# Designing a minibinder for a DUF2141 domain-containing protein

The target is a DUF2141 domain-containing protein from Lewinellaceae. Its binding site combines hydrophobic residues on β-strands with neighboring loops and short helices, and it is met here by a helical minibinder of 68 residues. All structures and binding effects are computed rather than measured, and may be mistaken.

Target sequence: MLALLFHLLLLVPGPQSVDLIVTTTGEATGKVHVAVFATPEDFASDASLTGTVQPFTQPSTKLALDLPAAGTYVFAAFQDLNGNGKLDTNFLGVPTEPYGFTRTPPSKWRSPSFGEVATEIGDGAAVARIQLKTWKEY

Starting binder, the first lead: GSPFADFLEQHRRLERRMERVDRYLPDQAEDFKRAADDLDEDEVARRLARLIERAEASPEFLRDKARQ

This is the structural model for those sequences.
């Protein structure tokens, strides 16, 4: 009886640990910045759920993230080459630092929507991957 | 916010600029988008700036602006 109730409790969604593997097509210098978004509204308003920053390492950078539950999330990353903590753009808004999501945006001429770049994190799904690319490479 | 705040804002601004060029100079916009795959980001910005100037000088744009 107690074991059955314990098994029922384990069906409730709980915190999830995700390893995010970030690679780049270019030189792995500077820092990797990551932001995670939990909803379309949060993504549209740039209200990240969580994030982290690490020095870039070869051949990849592995970042551990704790999420509140299984669900659908956007993982966004960029390479911060000058240490200013922002994804730089030129004067007309074209990104000048490598960036990416777990899924390829359908167009580089606009911001993607949450649903276009989101990833499902289920029970037991512990790894997500982003390959950073320059805007030109999209 | 997040460290993506300026990027998302600037990417939406890029979208609006491309929409303007697409609306008033559709053939030139199409040619530019194809050529952009071979250009670095600063050359893309320089060419887009020239296309924006040309679009904003078009008779169609000036008529639409006069209505607003």
């Amino acid at each position: 009886m107690l074991a059955l109730l314990f098994h029922l409790l384990l069906l409730v969604p709980g915190p999830q640990s995700v390893d995010l593997i970030v690679t780049t097509t270019g030189e792995a210098t500077g820092k990797v910045h990551v932001a995670v978004f939990a909803t379309p509204e949060d993504f549209a308003s740039d209200a990240s759920l969580t994030g982290t920053v690490q020095p870039f390492t070869q051949p990849s950078t592995k970042l551990a993230l704790d999420l509140p539950a299984a669900g659908t999330y956007v993982f966004a990353a960029f390479q911060d080459l000058n240490g200013n903590g922002k994804l730089d753009t030129n004067f007309l808004g074209v990104p000048t630092e490598p960036y990416g999501f777990t899924r390829t945006p359908p167009s580089k001429w606009r911001s993607p929507s949450f649903g276009e770049v989101a990833t499902e994190i289920g029970d037991g799904a512990a790894v997500a991957r982003i390959q950073l690319k320059t805007w030109k490479e999209y | 916010g997040s460290p993506f705040a300026d990027f998302l804002e600037q990417h939406r601004r890029l979208e609006r600029r491309m929409e303007r060029v697409d609306r008033y100079l559709p053939d030139q916009a199409e040619d530019f988008k194809r050529a952009a795959d071979d250009l670095d980001e600063d050359e893309v910005a320089r060419r887009l700036a020239r296309l924006i100037e040309r679009a904003e000088a078009s008779p169609e744009f000036l008529r639409d602006k006069a209505r607003q």

Variant 1. What does L14V + F32I do to the starting design? Prediction: Binding is about unchanged. In binder helix 1, V14 keeps leucine's contacts with target V94 and W109 and adds target G93. In helix 2, I32 only grazes target W109, which phenylalanine packed against. Smaller hydrophobic side chains seem tolerable here, but the lead stays as it is.

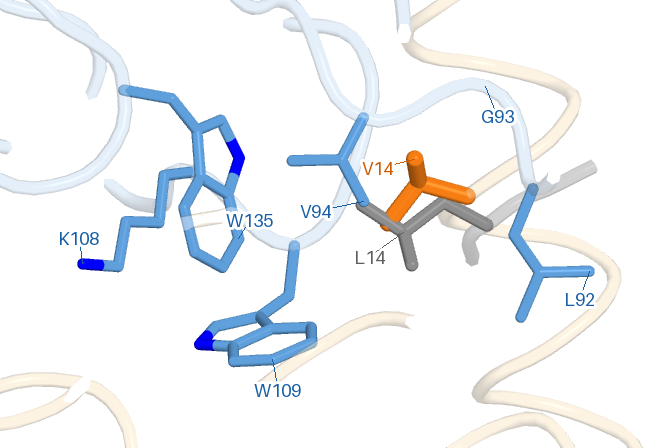
L14V beside target G93, V94 and W109, with the old side chain gray, the new one orange and target residues blue. The close-ups each come from a single predicted structure, whose polar contacts are dashed; only those that persist from model to model count as bonds in the text.

Variant 2. How does S2H + E41Q compare with the current lead? Prediction: It ranks lower and is dropped. In the binder's N-terminal loop, H2 retains only part of serine's hydrogen bonding with target D46. In helix 3, Q41 gives up glutamate's contacts with target N90, W135 and K136, shifting toward P95 and T96. Either loss could be responsible.

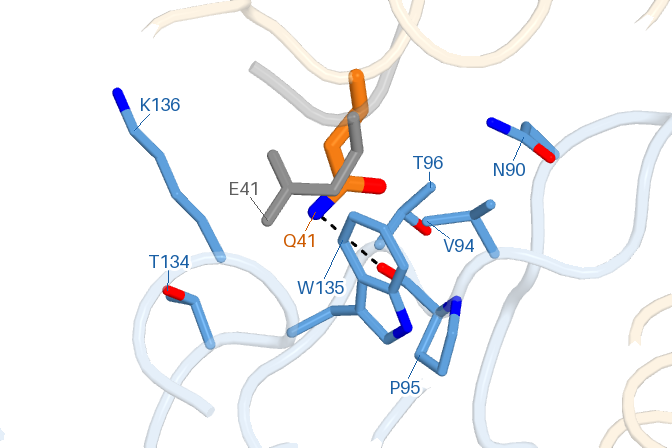
E41Q with target N90, V94, P95, T96, W135 and K136.

Variant 3. What follows from F7M in binder helix 1? Prediction: Binding is sharply diminished, and the lead stands. Phenylalanine packs against target L87, P95 and Y99, whereas methionine keeps only L87 and reaches F101. Binder H11 also loses its hydrogen bond to the target K108 backbone. A flexible chain probably cannot fill this hydrophobic pocket as a rigid, flat ring does.

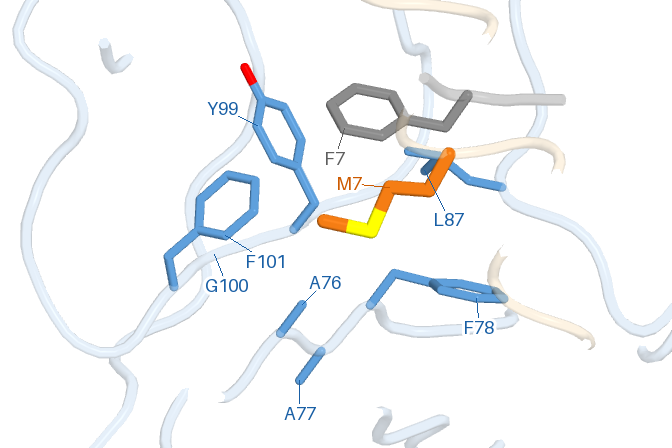
F7M among target F78, L87, Y99 and F101.

Variant 4. How does A5G + R17H fare? Prediction: Affinity is higher, making this the current lead. Binder G5 preserves alanine's backbone hydrogen bond to target D46. In helix 1, H17 still rests on target L92 but loses arginine's hydrogen bond to its backbone, while binder I52 gains contact with L92. Glycine may ease the loop's conformation, but neither replacement is tested alone.

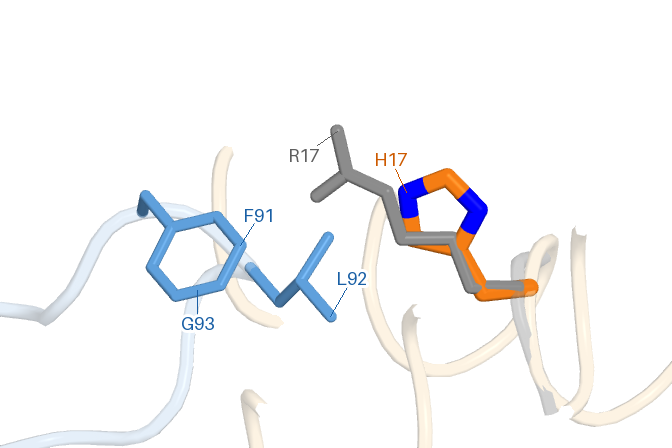
R17H near target F91, L92 and G93.

Variant 5. What is the effect of I52A in binder helix 3? Prediction: Binding improves, and the replacement is carried forward. Alanine gives up isoleucine's contact with target L92. Elsewhere, binder H11 gains packing on target P95 and hydrogen bonds to S111, although binder D37 loses its salt bridge to target K108. The smaller side chain may let the helices settle differently.

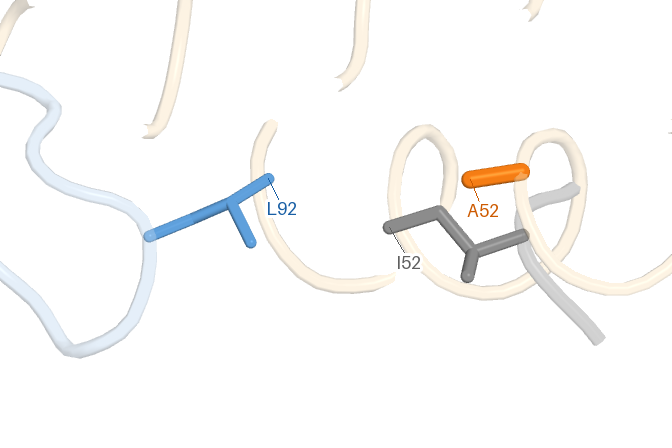
I52A beside target L92.

Variant 6. Where does F4Y + K33E + D38S rank? Prediction: It comes out behind and is set aside. In the binder's N-terminal loop, Y4 keeps target A76 and F78 and gains F101, but loses phenylalanine's contacts with A35, A77 and L87. In helix 2, position 33 still packs on target W109 and position 38 still brushes target K136. The added hydroxyl may fit poorly in a nonpolar pocket, though its effect is not isolated.

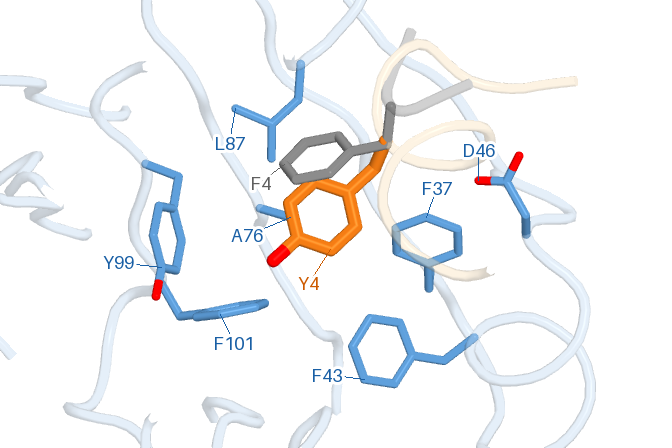
F4Y with target A76, L87, Y99 and F101.

Variant 7. What happens with D37L in binder helix 2? Prediction: The ranking barely moves, so D37 stays. In the current lead, aspartate only skims target K108 and K136, and leucine skims K136 alone. With the salt bridge already gone, the charge apparently contributes little.

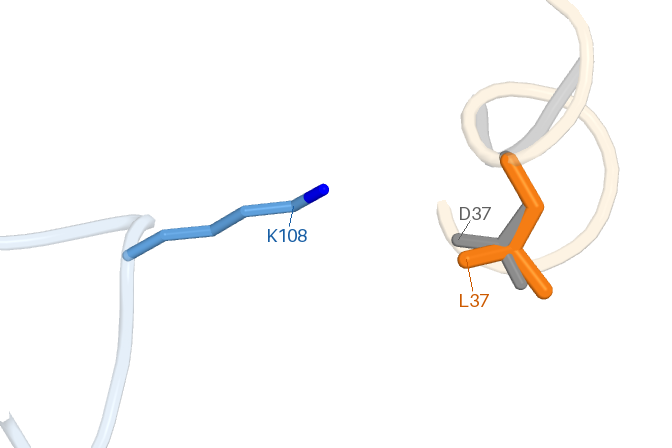
D37L near target K108.

Variant 8. How does E41N alter binding? Prediction: Affinity is similar, and the lead is retained. Binder N41 keeps the backbone hydrogen bond to target N90 and packing on V94, but loses glutamate's contacts with W135 and K136. A new backbone hydrogen bond from binder L39 to target K136 may compensate.

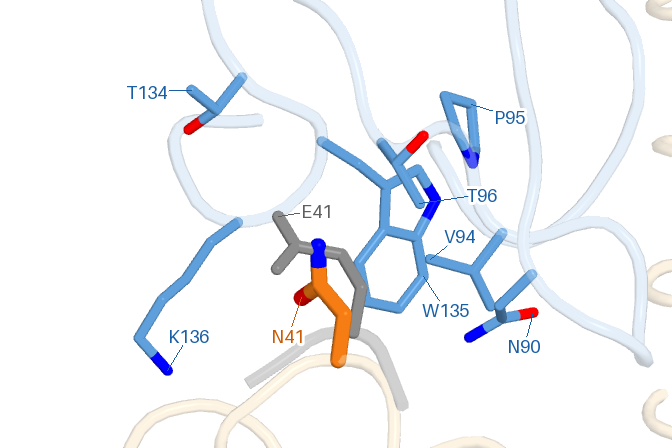
E41N with target N90, V94, W135 and K136.

Variant 9. What does E15N + D38Y bring? Prediction: Binding is impaired, and neither replacement is kept. In binder helix 1, N15 still touches target R110 but lacks glutamate's hydrogen bond to the S111 backbone. Binder Y38, like aspartate, hardly meets target K136, and binder E41 loses its hydrogen bond there. Losing reach and negative charge beside target R110 is a plausible, unseparated cause.

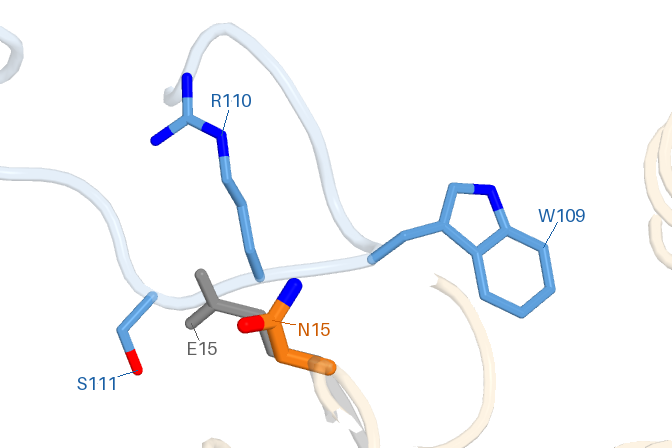
E15N beside target W109, R110 and S111.

Variant 10. What comes of R20I in binder helix 1? Prediction: It ranks level with the current lead and is not adopted. Neither side chain makes lasting contact with the target, which probably explains why exchanging a charge for a hydrophobic group matters so little.

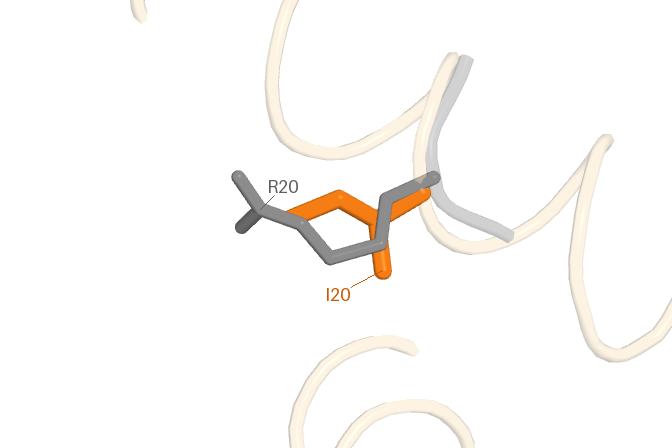
R20I, with no target residue close enough to be drawn.

Variant 11. How does F7L + E15F perform? Prediction: Affinity is lower, so the lead stands. Binder L7 keeps target L87 but loses P95 and Y99, as methionine did. Binder F15 spreads over target W109, R110 and S111 at the cost of glutamate's hydrogen bond, and binder H11 loses its bonds to target S111. This fits a preference for a ring at position 7, although both replacements may contribute.

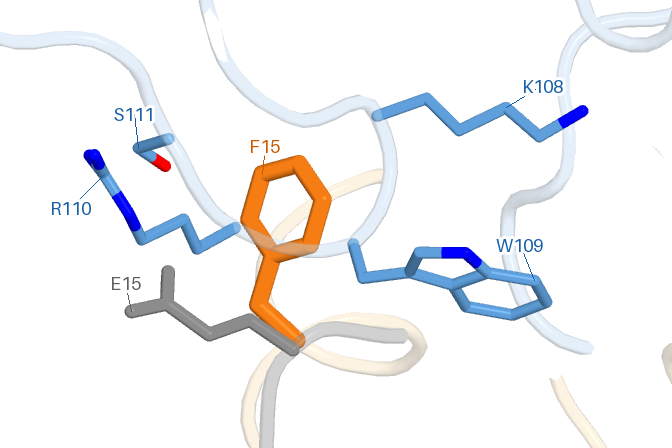
E15F beside target K108, W109, R110 and S111.

Variant 12. What is the result of R46L in binder helix 3? Prediction: There is no clear change, and R46 remains. Both side chains pack on target F91, suggesting that arginine's hydrocarbon stem and leucine do much the same job.

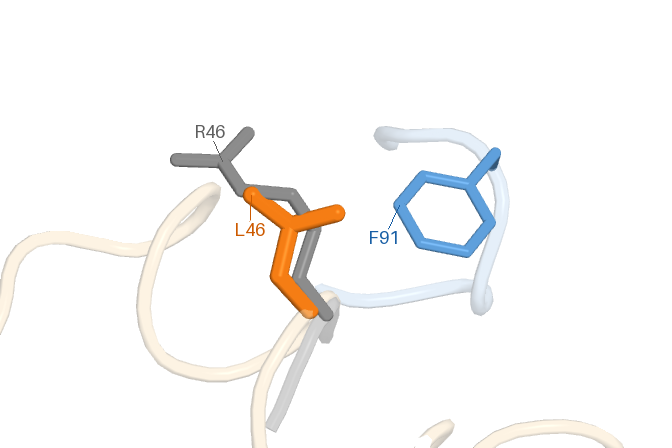
R46L beside target F91.

Variant 13. Where does D6N + Q10R + E19R land? Prediction: It comes out ahead and becomes the current lead. Binder D6 had no stable contact, whereas N6 packs on target D46 and hydrogen-bonds to it through its backbone. Binder Q10 merely rested on target T89, while R10 hydrogen-bonds to T89 and the L87 backbone. Binder position 19 stays clear of the target. Binder S2 and P3 also gain backbone pairing with target D46 and L87, respectively. Less negative charge near target D46 and D88 may help, but the credit cannot be divided.

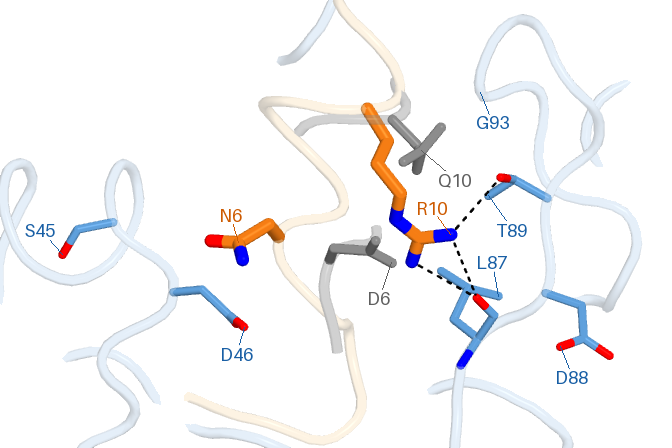
Q10R and D6N with target D46, L87, D88 and T89.

Variant 14. What does S2W + L39V do? Prediction: This pair diminishes binding and is discarded. Binder W2 trades serine's hydrogen bonds with target D46 for contacts with S48 and V53, and binder P3 loses its hold on target F78 and L87. In the loop after helix 2, V39 forms a backbone hydrogen bond to target K136, which leucine only brushed. The bulky tryptophan may displace the N-terminal loop.

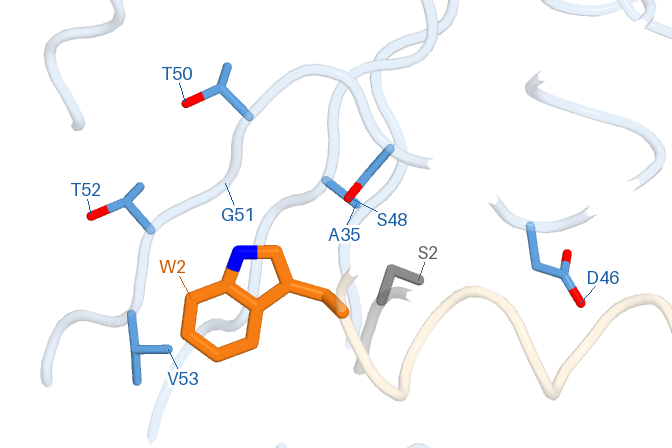
S2W with target D46, S48 and V53.

Variant 15. How does R10L compare? Prediction: It ranks lower, so R10 stays. Leucine touches target T89 but cannot make arginine's hydrogen bonds to T89 and the L87 backbone. The backbone pairing of binder S2 and P3 also disappears. A long, polar side chain probably suits this stretch of target loop better.

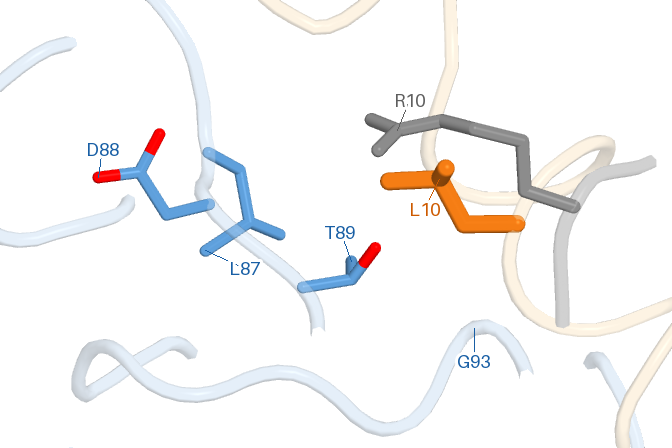
R10L with target L87, D88, T89 and G93.

Variant 16. What about R10K + A49N? Prediction: Binding holds steady, leaving the lead in place. Binder K10 loses arginine's hydrogen bonds and only grazes target T89, L92 and G93. In helix 3, N49 packs on target F91 as alanine did. Length and positive charge at position 10 may matter more than those particular bonds, unless N49 is masking a loss.

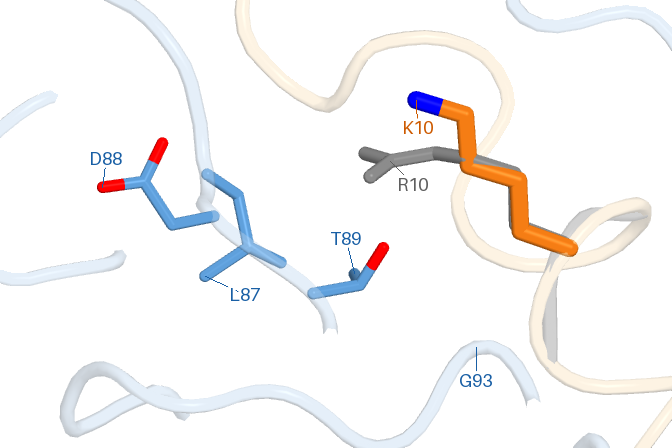
R10K with target L87, D88, T89 and G93.

Variant 17. What is the outcome of L48T in binder helix 3? Prediction: Affinity is comparable, and the replacement is not taken up. Threonine packs on target L92 as leucine did, and binder L14 now touches L92 too, perhaps making up for the smaller side chain.

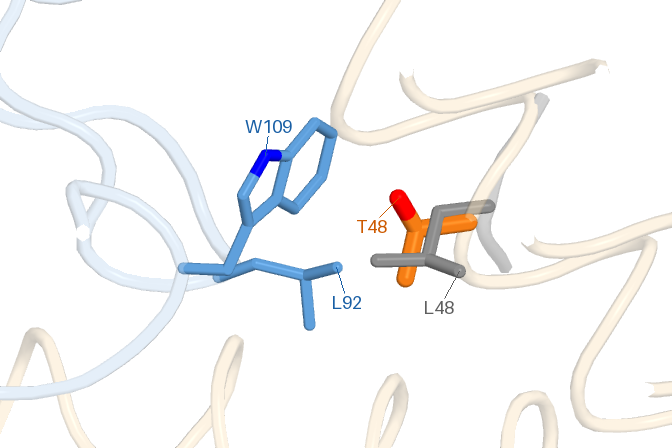
L48T near target L92 and W109.

The best design overall is variant 13, carrying A5G + D6N + Q10R + R17H + E19R + I52A. It ranks far above the start in predicted binding, and its interface is modelled with confidence.

Final binder: GSPFGNFLERHRRLERHMRRVDRYLPDQAEDFKRAADDLDEDEVARRLARLAERAEASPEFLRDKARQ

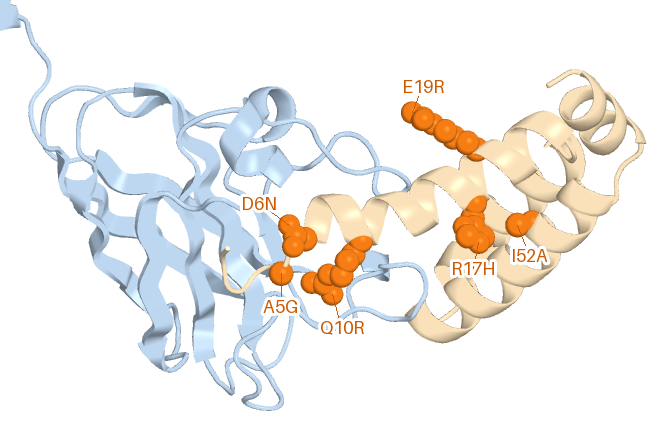
The whole final complex, with the target pale blue, the binder pale orange and side chains that differ from the start as orange spheres.

What does this target want? The predictions favor an aromatic ring at binder position 7, against target L87, P95 and Y99, and probably phenylalanine at position 4, against target A35, A76, A77 and F78. They favor an N-terminal loop that hydrogen-bonds to target D46, as with binder S2, G5 and N6. Along helix 1, they favor a long, positively charged residue at position 10 and glutamate at 15, with the untested H11 bonding to target K108 and W135.

Binder L14, M18, F32, A36 and V44 supply a nonpolar surface for target W109, while helix 3 covers target F91 and L92, with alanine preferred to isoleucine at binder position 52. Binder positions 20, 37, 46 and 48 tolerate the replacements tried, as does 41 with asparagine. The predictions argue most clearly against methionine at position 7 and leucine at 10. On weaker evidence from combined replacements, they also disfavor bulk at position 2, tyrosine at 4, leucine at 7 and loss of glutamate at 15.